Side-chain preferences of a nanobody against cytochrome c oxidase assembly factor 5

The target is cytochrome c oxidase assembly factor 5 from Mucoromycota: MPSSCKEIRQELIDCMLKSKCVLKGNTIKECFQSEHKDDVPEECHSIRKSFAECRRGMIDPRMRFRGNKTQ

The starting nanobody, numbered sequentially rather than by an antibody scheme, is: QVQLVESGGGVVQPGRSLRLSCAASGFTSGYYLNGWYRQAPGKQRELVASIISGVDATNYADSVKGRFTISRDNSKNTMYLQMNSLKPEDTAVYYCARLNVFGSSDAEGAPYWGQGTQVTVSS

Predicted complex (target, then binder):
């Protein structure tokens, strides 16, 4: 995984730019609110979770690279 | 100093066509939703068609699908709305708009708007 999370972020952007939610005139941030859930593909929600996990690993020093947590 | 300038409005008979243009200037690089909205007297402004910069994804209101086509000329930073088979209910002021999809505008992600161009379809 990229250490800067840039690749996951770009995957999220690419997914969201094709979504009905963004095309209807909402920002990417607005599209993750619950009222827009049906207009955002499930794939985009999964990428968002992966992006959040990547960011948490960069900010929280207890989040270790590849398999070093508690092993 | 961002600017959006609409043109191409007018008065036409039902069944005829018009092509609207929206020239954009002063915008920084980024991912923008480019939209055509319309507002008839006494009604709320509604999204008619949209296209995202750098991706060929489009969206249309159900009332205009099959009749209207949105497109962009990236070399001129201009978008177009081709309006075919016009009906009296298409009568409205048409606005072009740009929204940064990350919401980095000064007003909580509000779109930038042009001044509008009148389209009148009279029988």
């Amino acid at each position: 995984m990229p250490s800067s999370c840039k690749e996951i972020r770009q995957e999220l952007i690419d997914c969201m730019l094709k979504s009905k939610c963004v095309l209807k005139g909402n920002t990417i941030k607005e599209c993750f609110q619950s009222e827009h859930k049906d207009d955002v593909p499930e794939e985009c929600h999964s990428i968002r979770k992966s992006f959040a996990e990547c960011r948490r690993g960069m900010i929280d020093p207890r989040m270790r690279f590849r398999g070093n947590k508690t092993q | 100093q961002v600017q959006l300038v609409e043109s191409g409005g007018g008065v036409v008979q039902p069944g005829r066509s018009l092509r609207l243009s929206c020239a954009a200037s002063g915008f920084t690089s980024g991912y923008y939703l480019n939209g055509w909205y319309r507002q008839a007297p006494g009604k709320q402004r509604e999204l008619v068609a949209s296209i995202i910069s750098g991706v060929d994804a489009t969206n249309y209101a159900d009332s205009v699908k099959g009749r209207f086509t949105i497109s962009r000329d990236n070399s001129k930073n201009t978008m177009y709305l081709q309006m075919n088979s016009l009906k009296p209910e298409d009568t409205a002021v048409y606005y072009c708009a740009r929204l940064n999809v990350f919401g980095s505008s000064d007003a909580e992600g509000a779109p930038y708007w042009g001044q509008g161009t009148q389209v009148t379809v009279s029988s």

All structures and outcomes described here are computed predictions, with no binding measurements behind them.

The first design makes the swap I52W in CDR2, where isoleucine rests against the target's L17 and L23. The modelled interaction gets much weaker, and the starting nanobody remains the incumbent. No reliable binding pose emerges, which suggests that the indole is too large for the space beside these two leucines.

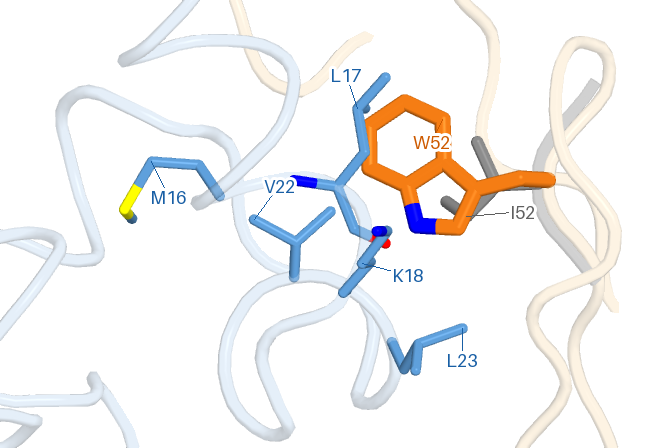
I52W overlaid on the earlier pose near target L17 and L23, with the old side chain gray, the new one orange and target residues blue. Throughout, dashed lines are the polar contacts of just the one model drawn; the description keeps to bonds found in a majority of the models.

In CDR1, Y31D replaces a tyrosine that hydrogen-bonds to target Q10 and lies against I13 and L17. The calculation strongly disfavors it and cannot place the nanobody with confidence. Aspartate is probably too short to reproduce these contacts, and it brings a charge to a hydrophobic helix face.

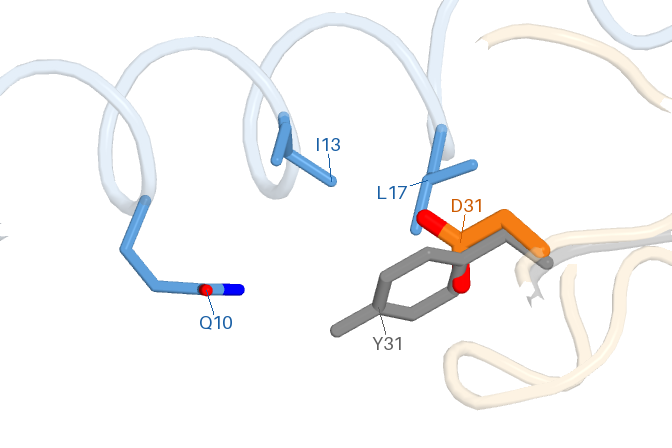
Y31D overlaid on the earlier pose, with target Q10, I13 and L17.

Y31K exchanges the same tyrosine, the partner of target Q10, I13 and L17, for lysine. This is predicted to weaken binding, and the pose is again uncertain. The penalty is smaller than with aspartate, perhaps because lysine's methylene groups replace some of the ring's nonpolar surface.

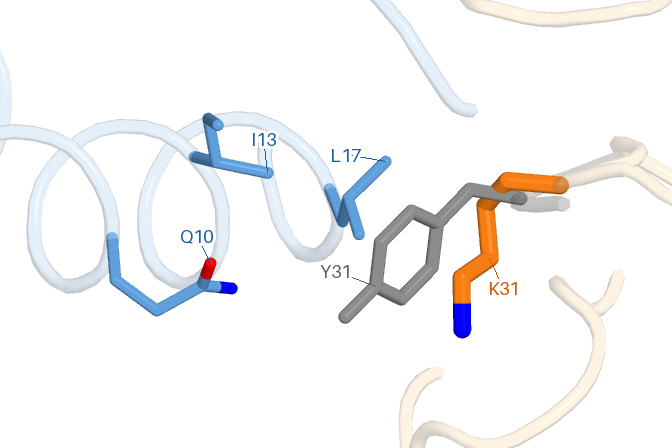
Y31K beside target Q10, I13 and L17.

In CDR3, F102L alters a phenylalanine that touches target I13 and I28. The modelled interaction gets stronger, and this design becomes the incumbent. Leucine retains only the I13 contact, so the contacts do not explain the gain, though a smaller hydrophobic group may fit more easily.

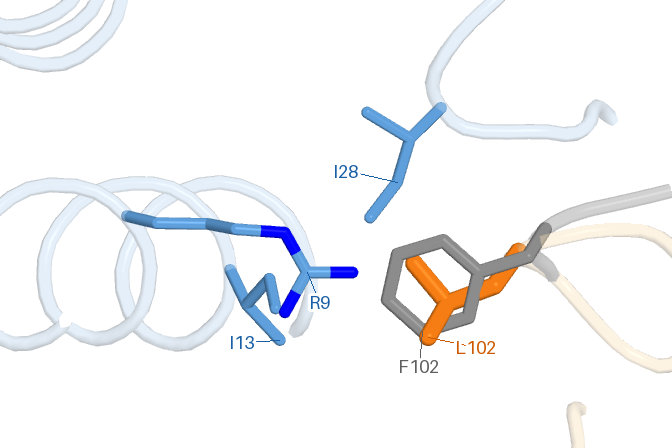
F102L among target R9, I13 and I28.

The next design pairs I52W with T58N in CDR2. The isoleucine lies against target L17 and L23, while the threonine only grazes L23. Predicted binding is much weaker, with no dependable pose. Tryptophan alone had a similar effect, so its bulk is a likely cause, and the contribution of T58N is unknown.

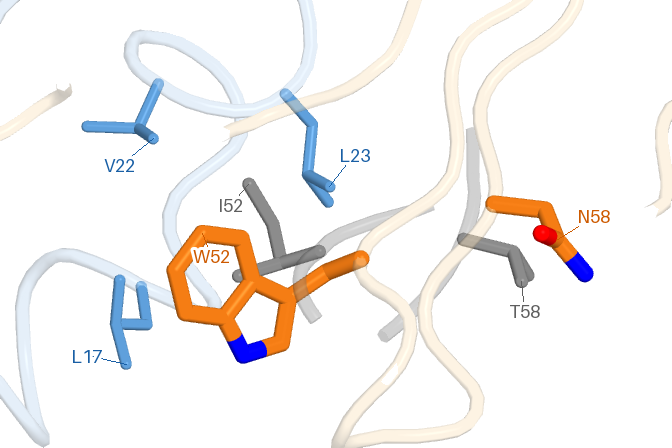
I52W and T58N near target L17, V22 and L23.

Y31A removes the ring that meets target Q10, I13 and L17, and the accompanying G109K replaces a CDR3 glycine that brushes target T27. The pair is disfavored by the calculation. Alanine scarcely reaches L17, the lysine forms a salt bridge with target E30, and binder V101 loses its packing against target I28. The new ion pair apparently cannot compensate for the missing tyrosine, although neither swap is tested alone.

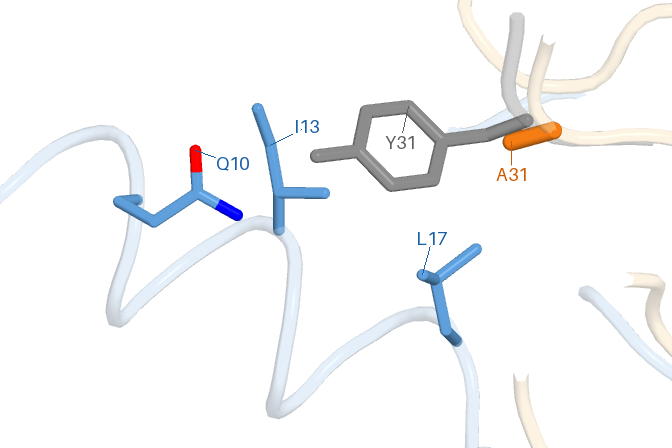
Y31A with target Q10, I13 and L17.

Two CDR3 swaps, L99I and S104R, come together. The leucine lies along target loop residues G25, N26 and T27, whereas the serine has no consistent partner. This design is predicted to strengthen binding, and both swaps join F102L in the incumbent. I99 keeps only the G25 contact, and binder V101 no longer packs against target I28. R104 makes a backbone hydrogen bond with target K29 but sits near the like charge of target R9. The added bond may outweigh these apparent costs, but the gain cannot be assigned to either swap.

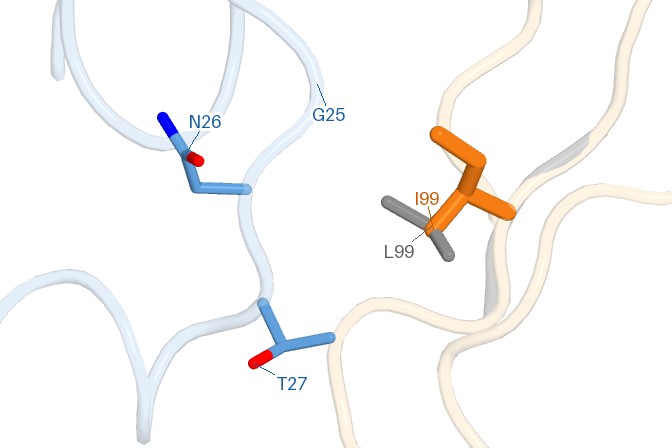
L99I beside target G25, N26 and T27.

I52Y and V55L enlarge two CDR2 residues that both touch target L17, with the isoleucine also reaching L23. The modelled interaction weakens. Y52 keeps L17 but loses L23, L55 meets target L17 and K18, and binder L33 loses target G25. The added bulk may shift the nanobody on the helix, consistent with the tryptophan results, though either swap could be responsible.

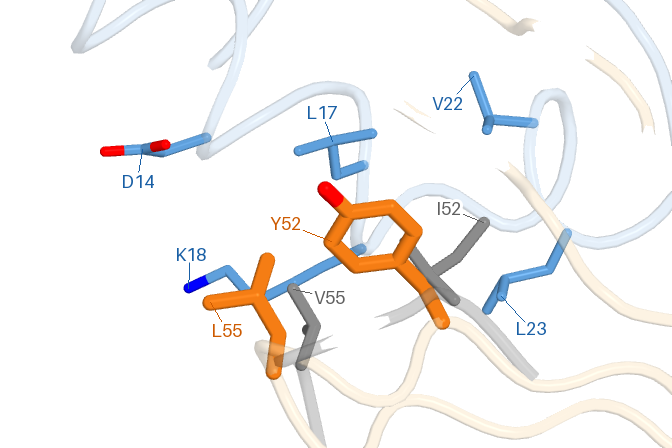
V55L and I52Y near target L17, K18, V22 and L23.

Another CDR2 design combines V55E, at the valine resting on target L17, with T58Y, at the threonine skimming target L23. The calculation disfavors the combination. Glutamate finds no lasting contact, and tyrosine remains as marginal as threonine was. Losing a hydrophobic partner for L17 is a plausible cause, but it is not isolated here.

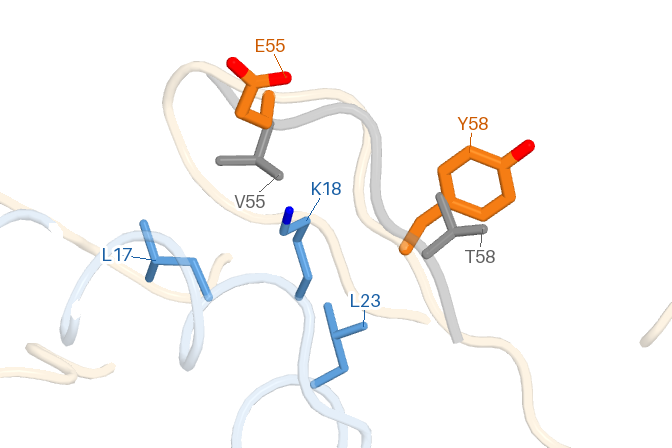
V55E and T58Y with target L17, K18 and L23.

I52W is now made alone on the incumbent with its altered CDR3, again replacing the isoleucine against target L17 and L23. It is predicted to weaken binding greatly. The pose is once more unresolved, suggesting that the CDR3 changes do nothing to relieve crowding in CDR2.

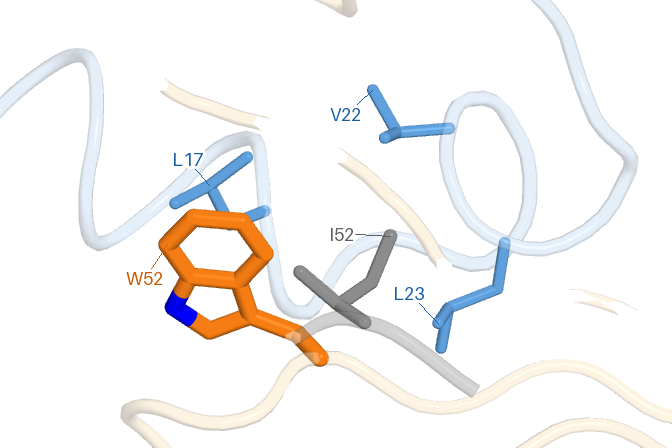
I52W beside target L17, V22 and L23.

T58S removes a methyl group from the threonine at the fringe of target L23. Predicted binding is essentially unchanged, and the incumbent stands. Serine makes the same glancing contact, so the methyl group seems to contribute little.

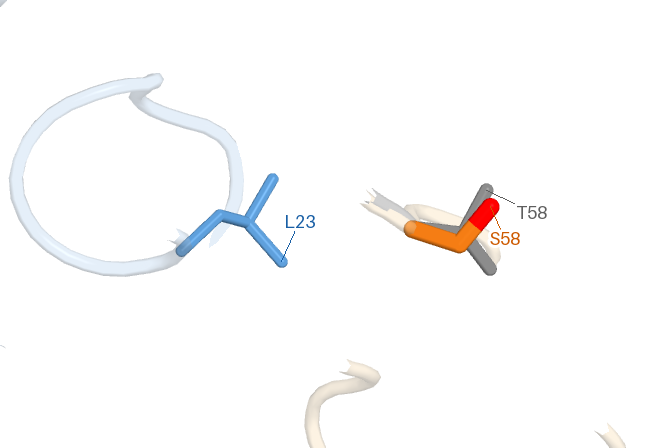
T58S next to target L23.

G103D adds an acidic side chain to a CDR3 glycine that lightly touches target T27 and K29. The modelled interaction becomes far weaker. Aspartate gains no stable partner, and the neighboring binder R104 loses its backbone hydrogen bond with K29. Glycine may permit a loop shape or a close approach that this bond requires.

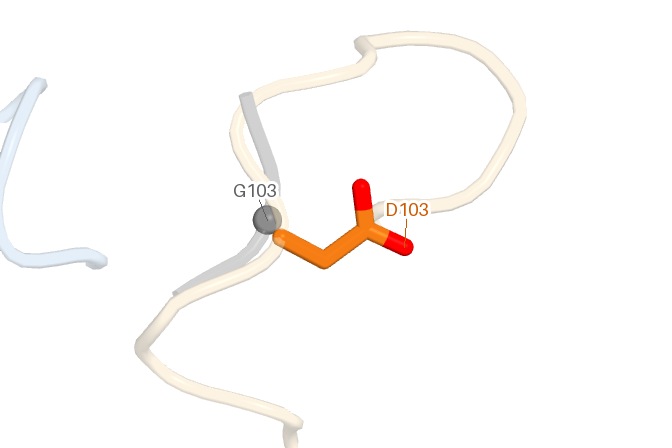
G103D, with no target residue near enough to be drawn.

In CDR1, L33F replaces a leucine that contacts target L23 and G25. The calculation favors this swap, and it is carried into the incumbent. Phenylalanine preserves both contacts and adds target K24. Because G25 has no side chain, the backbone there is probably accessible to a broad, flat ring.

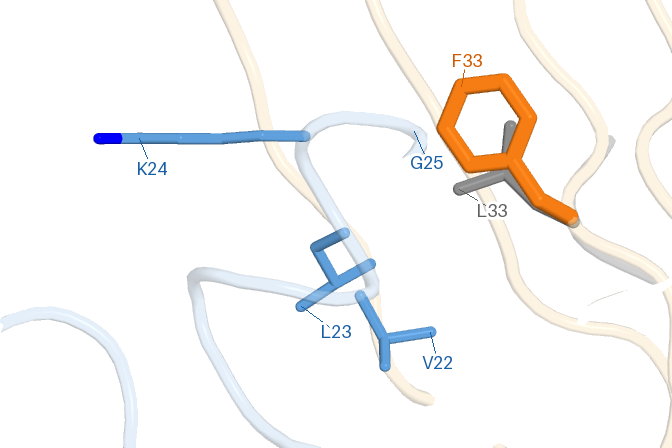
L33F with target V22, L23, K24 and G25.

F33V then exchanges that ring, which spans target L23, K24 and G25, for a small branched side chain. Predicted binding weakens sharply. Valine touches only target V22, and binder A57 loses a contact with target K18. The order of phenylalanine, leucine and valine suggests that this position rewards reach and surface area.

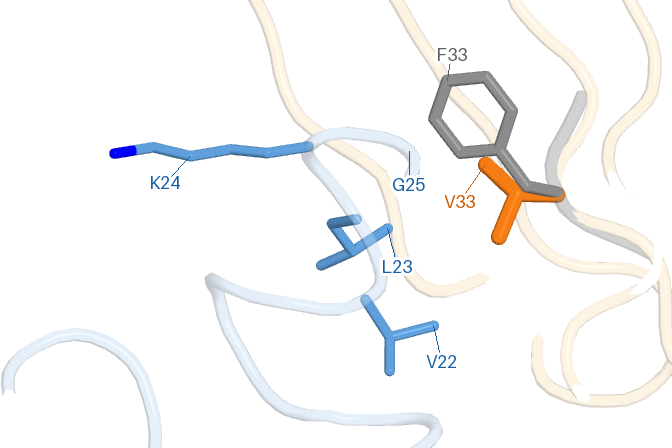
F33V with target V22, L23, K24 and G25.

N59S shortens a CDR2 asparagine that leans on target L23. The calculation has no clear preference, so the asparagine stays. Serine also contacts L23, implying that the amide is dispensable.

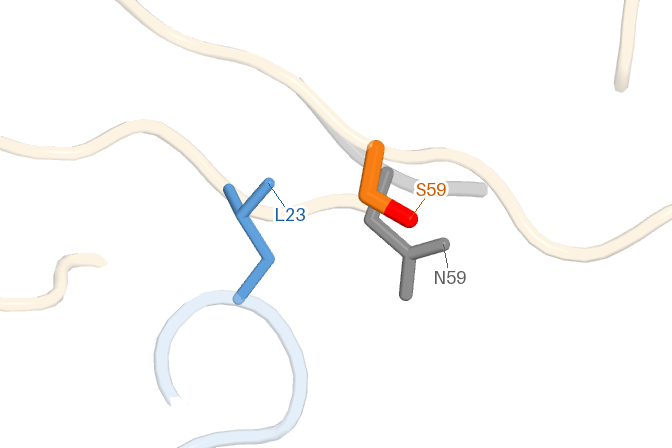
N59S beside target L23.

N59Q lengthens the same neighbor of target L23 by one methylene group. The modelled interaction is about as strong as before, and the incumbent is retained. Glutamine keeps the L23 contact, so the position appears to tolerate modest changes in length.

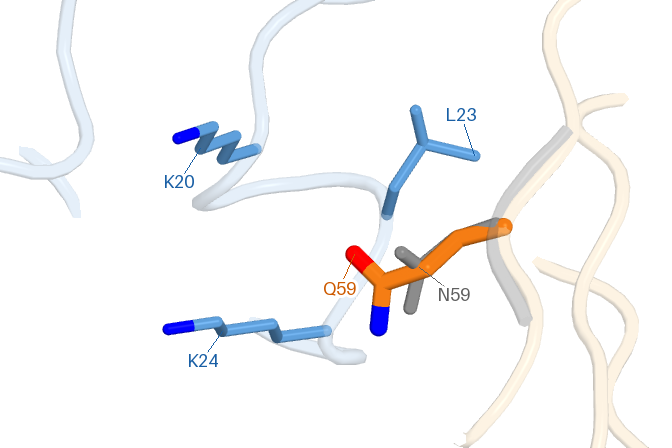
N59Q near target K20, L23 and K24.

N59D replaces the asparagine against target L23 with an acid of similar shape. Predicted binding hardly changes, and the swap is not adopted. Aspartate touches target K20 and L23 and forms a salt bridge with K20, while binder S50 gains packing against L23. The cost of stripping water from the charges may cancel the benefit of pairing them.

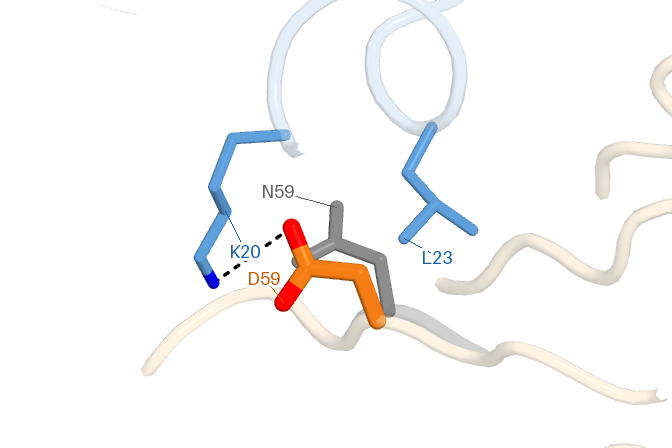
N59D with target K20 and L23.

S50F replaces the CDR2 serine that hydrogen-bonds to the backbone of target L23. It is strongly disfavored by the calculation. The new ring, which cannot form that bond, settles on target K24 and G25. Binder F33 moves from target L23 and K24 to V22, N26 and T27, and the binder's framework residue L47 loses K24. The two phenylalanines seem to compete for one surface.

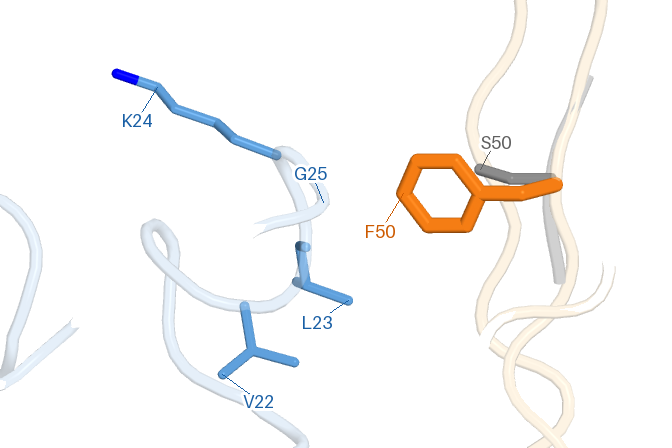
S50F near target V22, L23, K24 and G25, with the old binder overlaid on the new pose.

The best design overall carries L33F, L99I, F102L and S104R. Its interface is modelled with confidence, and it is predicted to bind far more strongly than the starting nanobody.

Its sequence is: QVQLVESGGGVVQPGRSLRLSCAASGFTSGYYFNGWYRQAPGKQRELVASIISGVDATNYADSVKGRFTISRDNSKNTMYLQMNSLKPEDTAVYYCARINVLGRSDAEGAPYWGQGTQVTVSS

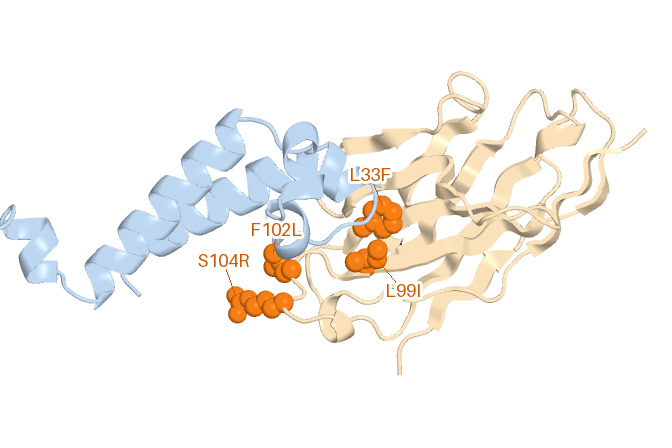
The final complex, with the target pale blue, the binder pale orange and the side chains that differ from the start as orange spheres.

The predictions favor a binder that covers the target's hydrophobic I13, L17, V22 and L23 with closely fitted side chains. At binder position 31, tyrosine supplies both nonpolar surface and a hydrogen bond to target Q10. Compact hydrophobic residues suit binder positions 52 and 55, and leucine is preferred to phenylalanine at 102. Position 33 benefits from an aromatic ring over target L23 to G25, alongside a small serine at binder position 50 that bonds to the target backbone.

In CDR3, the favored arrangement keeps backbone hydrogen bonds from V101 and R104 to target I28 and K29, respectively, with glycine at binder position 103. I99 and R104 are supported only as a pair. Binder positions 58 and 59 accept conservative swaps without predicted gain, even when a salt bridge forms. The calculations argue against large aromatics at 50 or 52, charged residues at 31, valine at 33 and aspartate at 103, and, less certainly, against alanine at 31 or glutamate at 55.